Target, a pyrimidine dimer DNA glycosylase from Bacillota: MRLWHQDIIELLPRQQLLGQHRECCALRGNGWGRKHETVDYVFRYSPYRLFAYHQLVMEEMMERGYRVSKEWLIAEYRGMKCPRYDTLNPVDLETPIYPEHNQDYLQECLWNLKAKGIDLPINKIK

Starting binder, a nanobody numbered sequentially along its chain: QVQLVESGGGLVQAEGSLRLSCLVSGDFDSLVIVGWYRQAPGKQREFVARILIGGGISYADSVRGRFTISKDNSKKTLYLQMGSLQPEDTAVYYCRLVNGEVYWGQGTQVTVSS

Folding the sequences together gives this model.
């Protein structure tokens, strides 16, 4: 489980993009705050940042014609089996949304995908 | 159910400015992602600027610092203030809204002469 670097979301193959959506859904719900080496930093920020990241994933899915349940566009929504937040206040967002999505992390994501036989067109990033 | 109407395009000299508007009819609440895209002749449509639900803003690198996206919820209008325009900015500009479905406007032509 990981959040792919935000700059490669638009380049992900279908399986990785759909997988990222499922992982965002899980993290917004009952996965929130559960220790996980690759996503621990996510829990140190407002959950609104995860919602912002998830919006980038869902927007790309919808651009490709994939279905997204409209409830996931509600900031407080946490899935059918997790109670909604009463309120999830927006926060000022940075670019990237997570400072951990730096150049070193981009390279780590690219190496991980390459180990799976996936070469992204890195000249199209940004 | 949602309709988008762009306006404000036209012919402008290099280094000039234009302000594009996109009037949204129908639901224009806090649960929408809105943005601007453009398509130059012979090229694929490309991202220009976007406002996420909750207010996060991002820009394409080619326009950062020159263009400003904003919205006015009371007027149901999305704006793109374009400054320091160059001939390479010549394109049809499209307004886009995402609320579980993707909606596009018809586009407005921006032509930048040298």
């Amino acid at each position: 489980m990981r959040l792919w670097h935000q700059d490669i979301i638009e380049l992900l193959p279908r399986q990785q993009l759909l997988g990222q959506h499922r992982e965002c859904c899980a993290l917004r719900g009952n996965g929130w705050g559960r220790k996980h080496e690759t996503v621990d930093y996510v829990f140190r920020y407002s959950p609104y940042r995860l919602f912002a990241y998830h919006q980038l994933v869902m927007e790309e899915m919808m651009e490709r014609g994939y279905r997204v349940s409209k409830e996931w566009l509600i900031a407080e929504y946490r899935g059918m089996k997790c109670p909604r937040y009463d309120t999830l206040n927006p926060v000022d967002l940075e670019t990237p949304i997570y400072p951990e999505h730096n150049q070193d992390y981009l390279q780590e994501c690219l190496w991980n995908l390459k180990a799976k036989g996936i070469d992204l067109p890195i000249n199209k990033i940004k | 159910q949602v309709q988008l109407v762009e306006s404000g395009g036209g012919l402008v000299q290099a280094e000039g400015s234009l302000r594009l508007s996109c009037l949204v009819s129908g639901d224009f609440d806090s649960l929408v992602i809105v943005g601007w895209y453009r398509q130059a002749p012979g090229k694929q449509r490309e991202f220009v600027a976007r406002i996420l639900i909750g207010g996060g803003i991002s820009y394409a690198d080619s326009v950062r610092g020159r263009f400003t996206i904003s919205k006015d919820n009371s007027k149901k209008t999305l704006y793109l203030q374009m400054g320091s325009l160059q001939p390479e900015d010549t394109a049809v500009y499209y307004c886009r809204l995402v609320n579980g479905e993707v909606y596009w406007g018809q586009g407005t032509q921006v032509t930048v002469s040298s």

The site was a largely helical surface of the target. Its Tyr48, Phe51, Ala52, Leu73 and Ile74 offered nonpolar contact beside the polar Gln55, while Glu59 and Glu63 formed an acidic patch next to Met62. The nanobody met it with all three binding loops, CDR1, CDR2 and CDR3. All structures and effects described here are unverified predictions from a structural model. Each mutant was made from, and compared with, the best design so far, called the reference.

## Mutant 1: p.Val98Phe

This CDR3 mutation reduced predicted binding. Val98 had rested against target Met62, whereas the phenylalanine mutant could not be placed with confidence. An aromatic ring may have needed more room than this position offered.

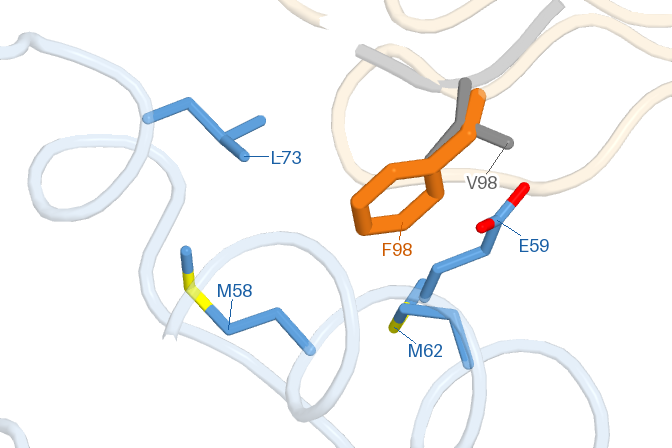
The p.Val98Phe mutation near target Glu59 and Met62, with the old side chain gray, the new one orange and target residues blue. Each close-up shows one of several predicted models, with close polar atoms joined by dashes; the description keeps to bonds found in a majority of the models.

## Mutant 2: p.Arg50Leu

With leucine at this CDR2 position, predicted affinity fell. Arg50 had formed a salt bridge with target Glu59, which an uncharged side chain cannot do. No reliable binding mode emerged, so the lost charge pair was a plausible but unconfirmed cause.

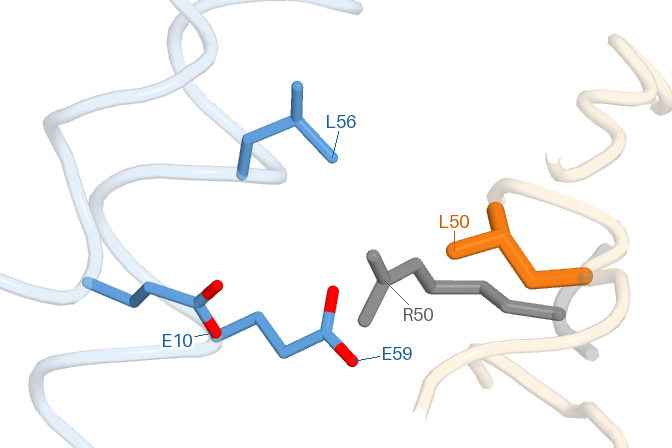
The p.Arg50Leu mutation with target Glu10, Leu56 and Glu59.

## Mutant 3: p.Ile53Gly

The glycine mutant was predicted to bind more weakly, and its position on the target was uncertain. Ile53 of CDR2 had packed against target Phe51, Gln55 and Leu73 while its backbone hydrogen-bonded to Tyr48 and Gln55. Glycine removed the packing side chain and may also have loosened the backbone that made those bonds.

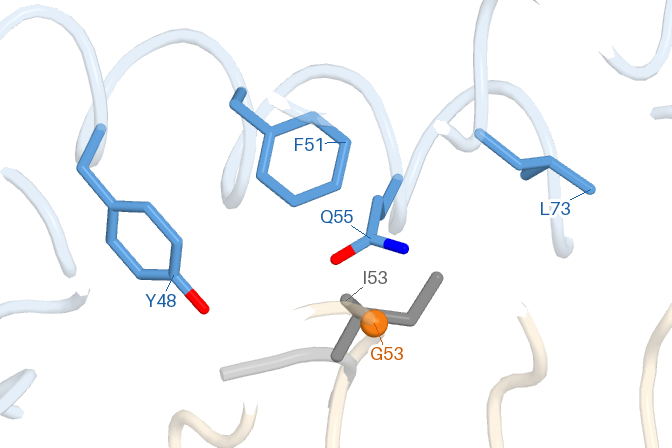
The p.Ile53Gly mutation among target Tyr48, Phe51, Gln55 and Leu73.

## Mutant 4: p.Leu52Arg

Predicted binding was reduced by arginine at this CDR2 position. Leu52 had lain against target Ala52 and Gln55, a surface apparently better suited to a compact hydrocarbon than to a long, charged chain. The model gave no dependable arrangement for the mutant.

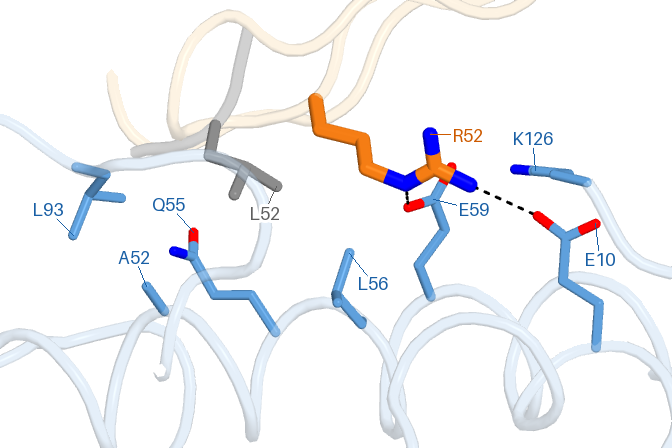
The p.Leu52Arg mutation near target Ala52, Gln55, Leu56 and Glu59.

## Mutant 5: p.Arg50Trp

Tryptophan in place of Arg50 lowered predicted affinity and left the complex poorly defined. Like leucine, it could not form the salt bridge to target Glu59. That two differently sized hydrophobic residues both fell short suggested that the charge mattered.

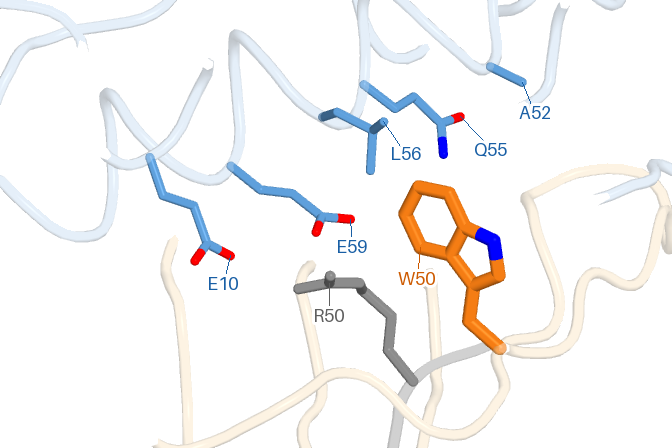
The p.Arg50Trp mutation with target Glu10, Leu56 and Glu59.

## Mutant 6: p.Gly56Ser

This CDR2 mutation greatly improved predicted binding. Gly56 had only grazed Leu93, in a target loop, whereas serine packed against it. The small side chain probably filled a gap, and it may have steadied the binder loop, since serine allows fewer backbone conformations than glycine. The mutant became the reference.

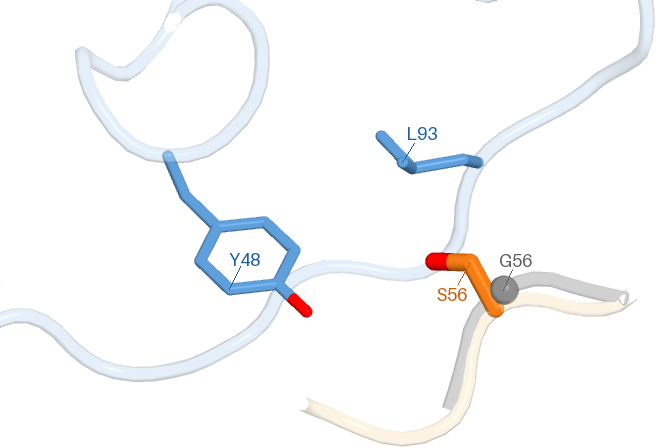
The p.Gly56Ser mutation beside target Tyr48 and Leu93.

## Mutant 7: p.Arg50Ser/p.Val98Arg

Predicted affinity fell sharply for this pair. In the reference, Arg50 formed salt bridges with target Glu10 and Glu59 and packed against Leu56 and Glu59, while Val98 touched Met62. The mutant had no trustworthy placement. An arginine in CDR3 apparently did not make up for the one removed from CDR2, although the two effects could not be separated.

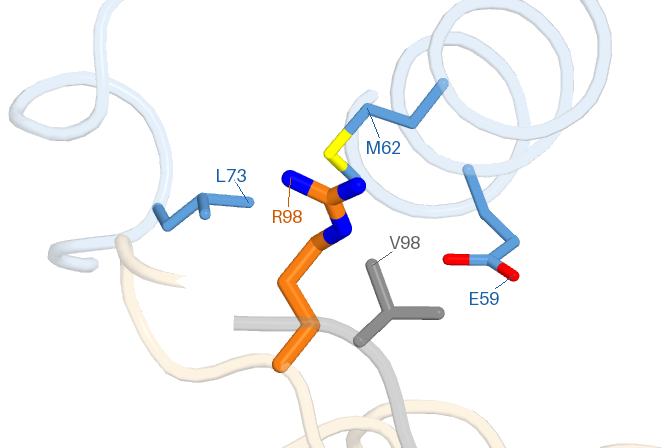
The p.Val98Arg mutation near target Glu59, Met62 and Leu73.

## Mutant 8: p.Ile33Met/p.Gly100Leu

Together, these mutations were predicted to weaken binding greatly. Ile33 of CDR1 had packed against target Gln55 and Glu59; methionine kept Glu59 but exchanged Gln55 for Leu73. In CDR3, Gly100 had skimmed target Met62, Lys70 and Leu73, and leucine settled against Lys70. Losing the Gln55 contact may have been costly, but either mutation could have been responsible.

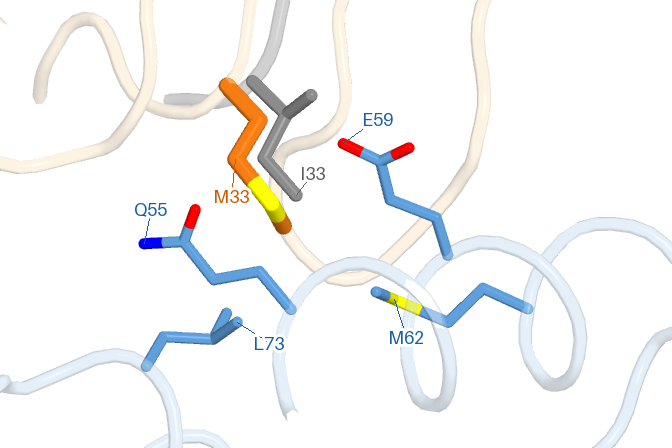
The p.Ile33Met mutation with target Gln55, Glu59, Met62 and Leu73.

## Mutant 9: p.Leu52Ile

The isoleucine mutant was predicted to bind much more weakly. It touched the same target residues as leucine, Ala52 and Gln55. Binder Ser56 even gained packing with target Tyr48 and a hydrogen bond to the Val91 backbone, although binder Arg50 lost contact with target Leu56. These changes hardly accounted for so large an effect; branching closer to the backbone may have strained the fit.

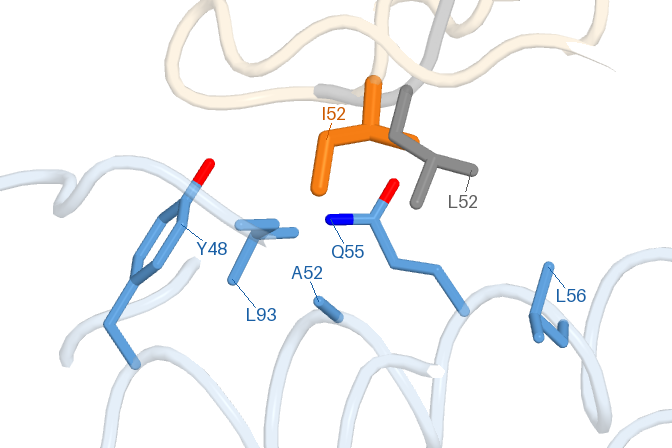
The p.Leu52Ile mutation near target Ala52, Gln55 and Leu56.

## Mutant 10: p.Val98Ser/p.Val102Met

Predicted affinity rose substantially with these two CDR3 mutations. Each valine had packed only against target Met62. Ser98 kept that contact and both touched and hydrogen-bonded to Glu59, while the longer Met102 reached Glu63 as well as Met62. Binder Ser56 lost its packing with target Leu93.

A small hydroxyl donor and a flexible nonpolar chain seemed well matched to a surface mixing carboxylates with methionine, though neither mutation was tested alone. Both were carried into the new reference.

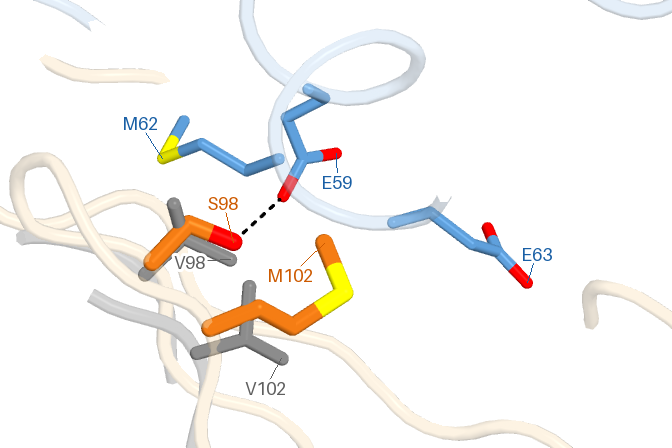
The p.Val98Ser/p.Val102Met mutations with target Glu59, Met62 and Glu63.

## Mutant 11: p.Gly54Leu/p.Arg96Tyr

This combination strongly reduced predicted binding, and no convincing complex was obtained. Gly54 of CDR2 had made only glancing contact with target Tyr48 and Pro90, whereas Arg96 of CDR3 had formed salt bridges with Glu59 and Glu63. Tyrosine could not supply that charge, and leucine may have crowded CDR2, but their separate costs were unknown.

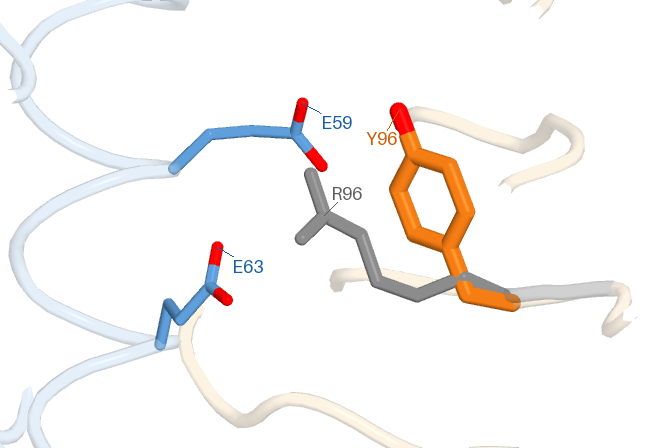
The p.Arg96Tyr mutation, laid onto the earlier design's pose, with target Glu59 and Glu63.

## Mutant 12: p.Gly100Leu

Introduced alone, this mutation lowered predicted affinity. Leucine packed against target Val68, Lys70 and Leu73, which glycine had merely brushed. Binder Asp29 gained a salt bridge to target Lys70, and binder Ser56 and Arg64 gained packing with target Leu93 and Thr95, respectively. However, binder Ile33 lost its contact with target Gln55, as did Ser98 with Met62. The added bulk may have shifted the nanobody, trading central contacts for peripheral ones.

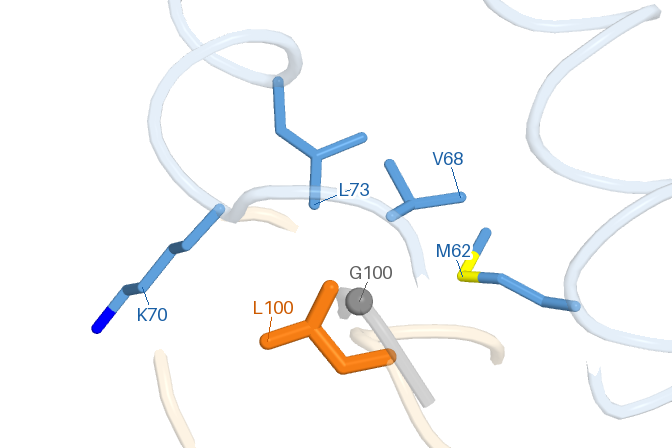
The p.Gly100Leu mutation among target Met62, Val68, Lys70 and Leu73.

## Mutant 13: p.Leu52Ser

Serine here caused a large fall in predicted affinity, and the binding mode became uncertain. In the reference, Leu52 covered target Ala52, Gln55 and Leu56. A short polar side chain probably could not fill that space. Together with the isoleucine result, this suggested a need for leucine's shape as well as its hydrophobicity.

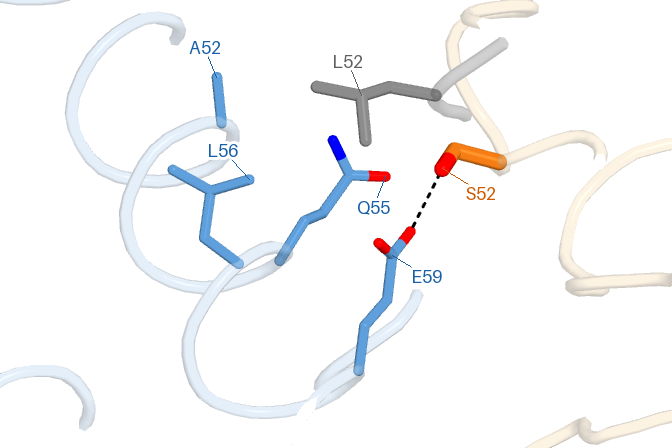
The p.Leu52Ser mutation near target Ala52, Gln55, Leu56 and Glu59.

## Mutant 14: p.Gly54Phe

Predicted binding was much reduced. Where glycine had scarcely met the target, phenylalanine packed against its Tyr48, Ala52, Gln55 and Leu93 and made a backbone hydrogen bond to Gln55. Binder Tyr37 also gained packing and a hydrogen bond with target Glu63, and binder Leu52 reached Glu59.

Two existing hydrogen bonds disappeared, however: one from the binder's Ile53 backbone to target Tyr48, and one from binder Ser98 to target Glu59. The ring seemed to win its contacts by displacing better ones.

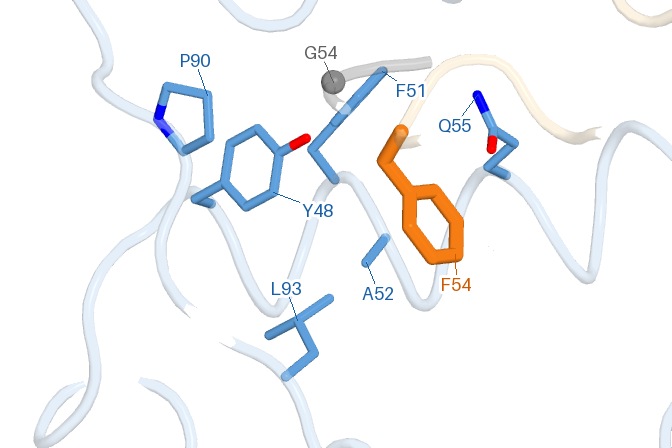
The p.Gly54Phe mutation with target Tyr48, Ala52, Gln55 and Leu93.

## Mutant 15: p.Leu52Arg

Repeated on the newer reference, this mutation was again predicted to weaken binding. This time arginine could be placed: it kept the contact with target Gln55, gave up Ala52 and Leu56, and formed a salt bridge with Glu59. Binder Gly100 gained a backbone hydrogen bond with target Val68, and binder Glu101 touched target Arg67.

Meanwhile, binder Arg96 and Ser98 lost their bonds to Glu59, and the Ile53 backbone lost its bond to target Tyr48. Besides sacrificing leucine's fit, arginine apparently competed for a carboxylate that already had partners.

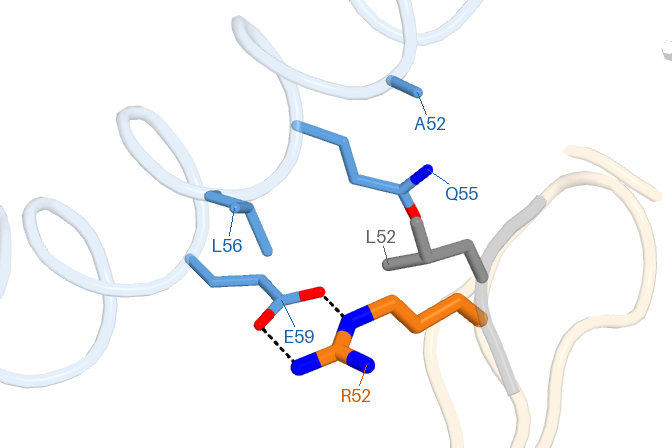
The p.Leu52Arg mutation with target Ala52, Gln55, Leu56 and Glu59.

## Mutant 16: p.Ser58Leu

This CDR2 mutant was predicted to bind more tightly. Ser58 had made no lasting contact, and leucine only lightly touched target Leu56, Glu94, Thr95 and Ile97. The clearer gains lay nearby: binder Ser56 packed against target Tyr48 and Leu93, and Arg64 of the nanobody framework hydrogen-bonded to target Thr95. Leucine may therefore have acted indirectly, settling this edge of the binder against the target loop. The mutation was retained.

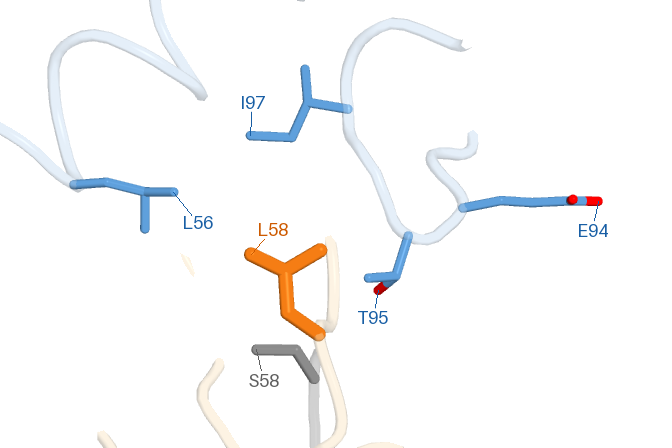
The p.Ser58Leu mutation near target Leu56, Glu94, Thr95 and Ile97.

## The resulting design

The best design overall carried p.Gly56Ser/p.Ser58Leu/p.Val98Ser/p.Val102Met. Its interface was modelled with confidence, and its predicted binding was greatly improved over the start.

Final sequence: QVQLVESGGGLVQAEGSLRLSCLVSGDFDSLVIVGWYRQAPGKQREFVARILIGGSILYADSVRGRFTISKDNSKKTLYLQMGSLQPEDTAVYYCRLSNGEMYWGQGTQVTVSS

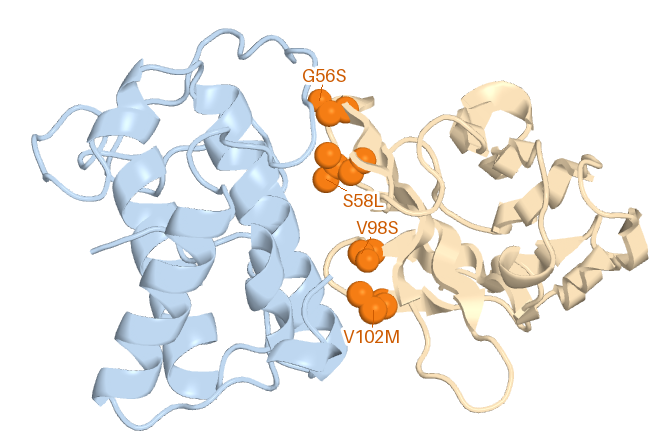
The whole final complex, with the target pale blue, the binder pale orange and the side chains that differ from the start as orange spheres.

At the target's acidic patch, the predictions favored arginines at binder positions 50 and 96, both paired with Glu59 and the latter also with Glu63. Beside them, they favored the combination of a small hydrogen-bonding Ser98 and a flexible Met102, both lying against target Met62.

Around target Gln55, the preference was for closely fitted aliphatic side chains: binder Ile33, Leu52 and Ile53, the last also contributing backbone hydrogen bonds. At the edge, the predictions favored a small polar Ser56, which in the final model hydrogen-bonded to target Tyr48 and the Val91 backbone, with a nonpolar Leu58 nearby.

The predictions argued against removing either arginine, reshaping Leu52 or putting a charge there, stripping the side chain from Ile53, and adding bulk at binder positions 54, 98 or 100. Extra contacts did not raise predicted affinity when they came at the expense of those already made with target Gln55 and Glu59.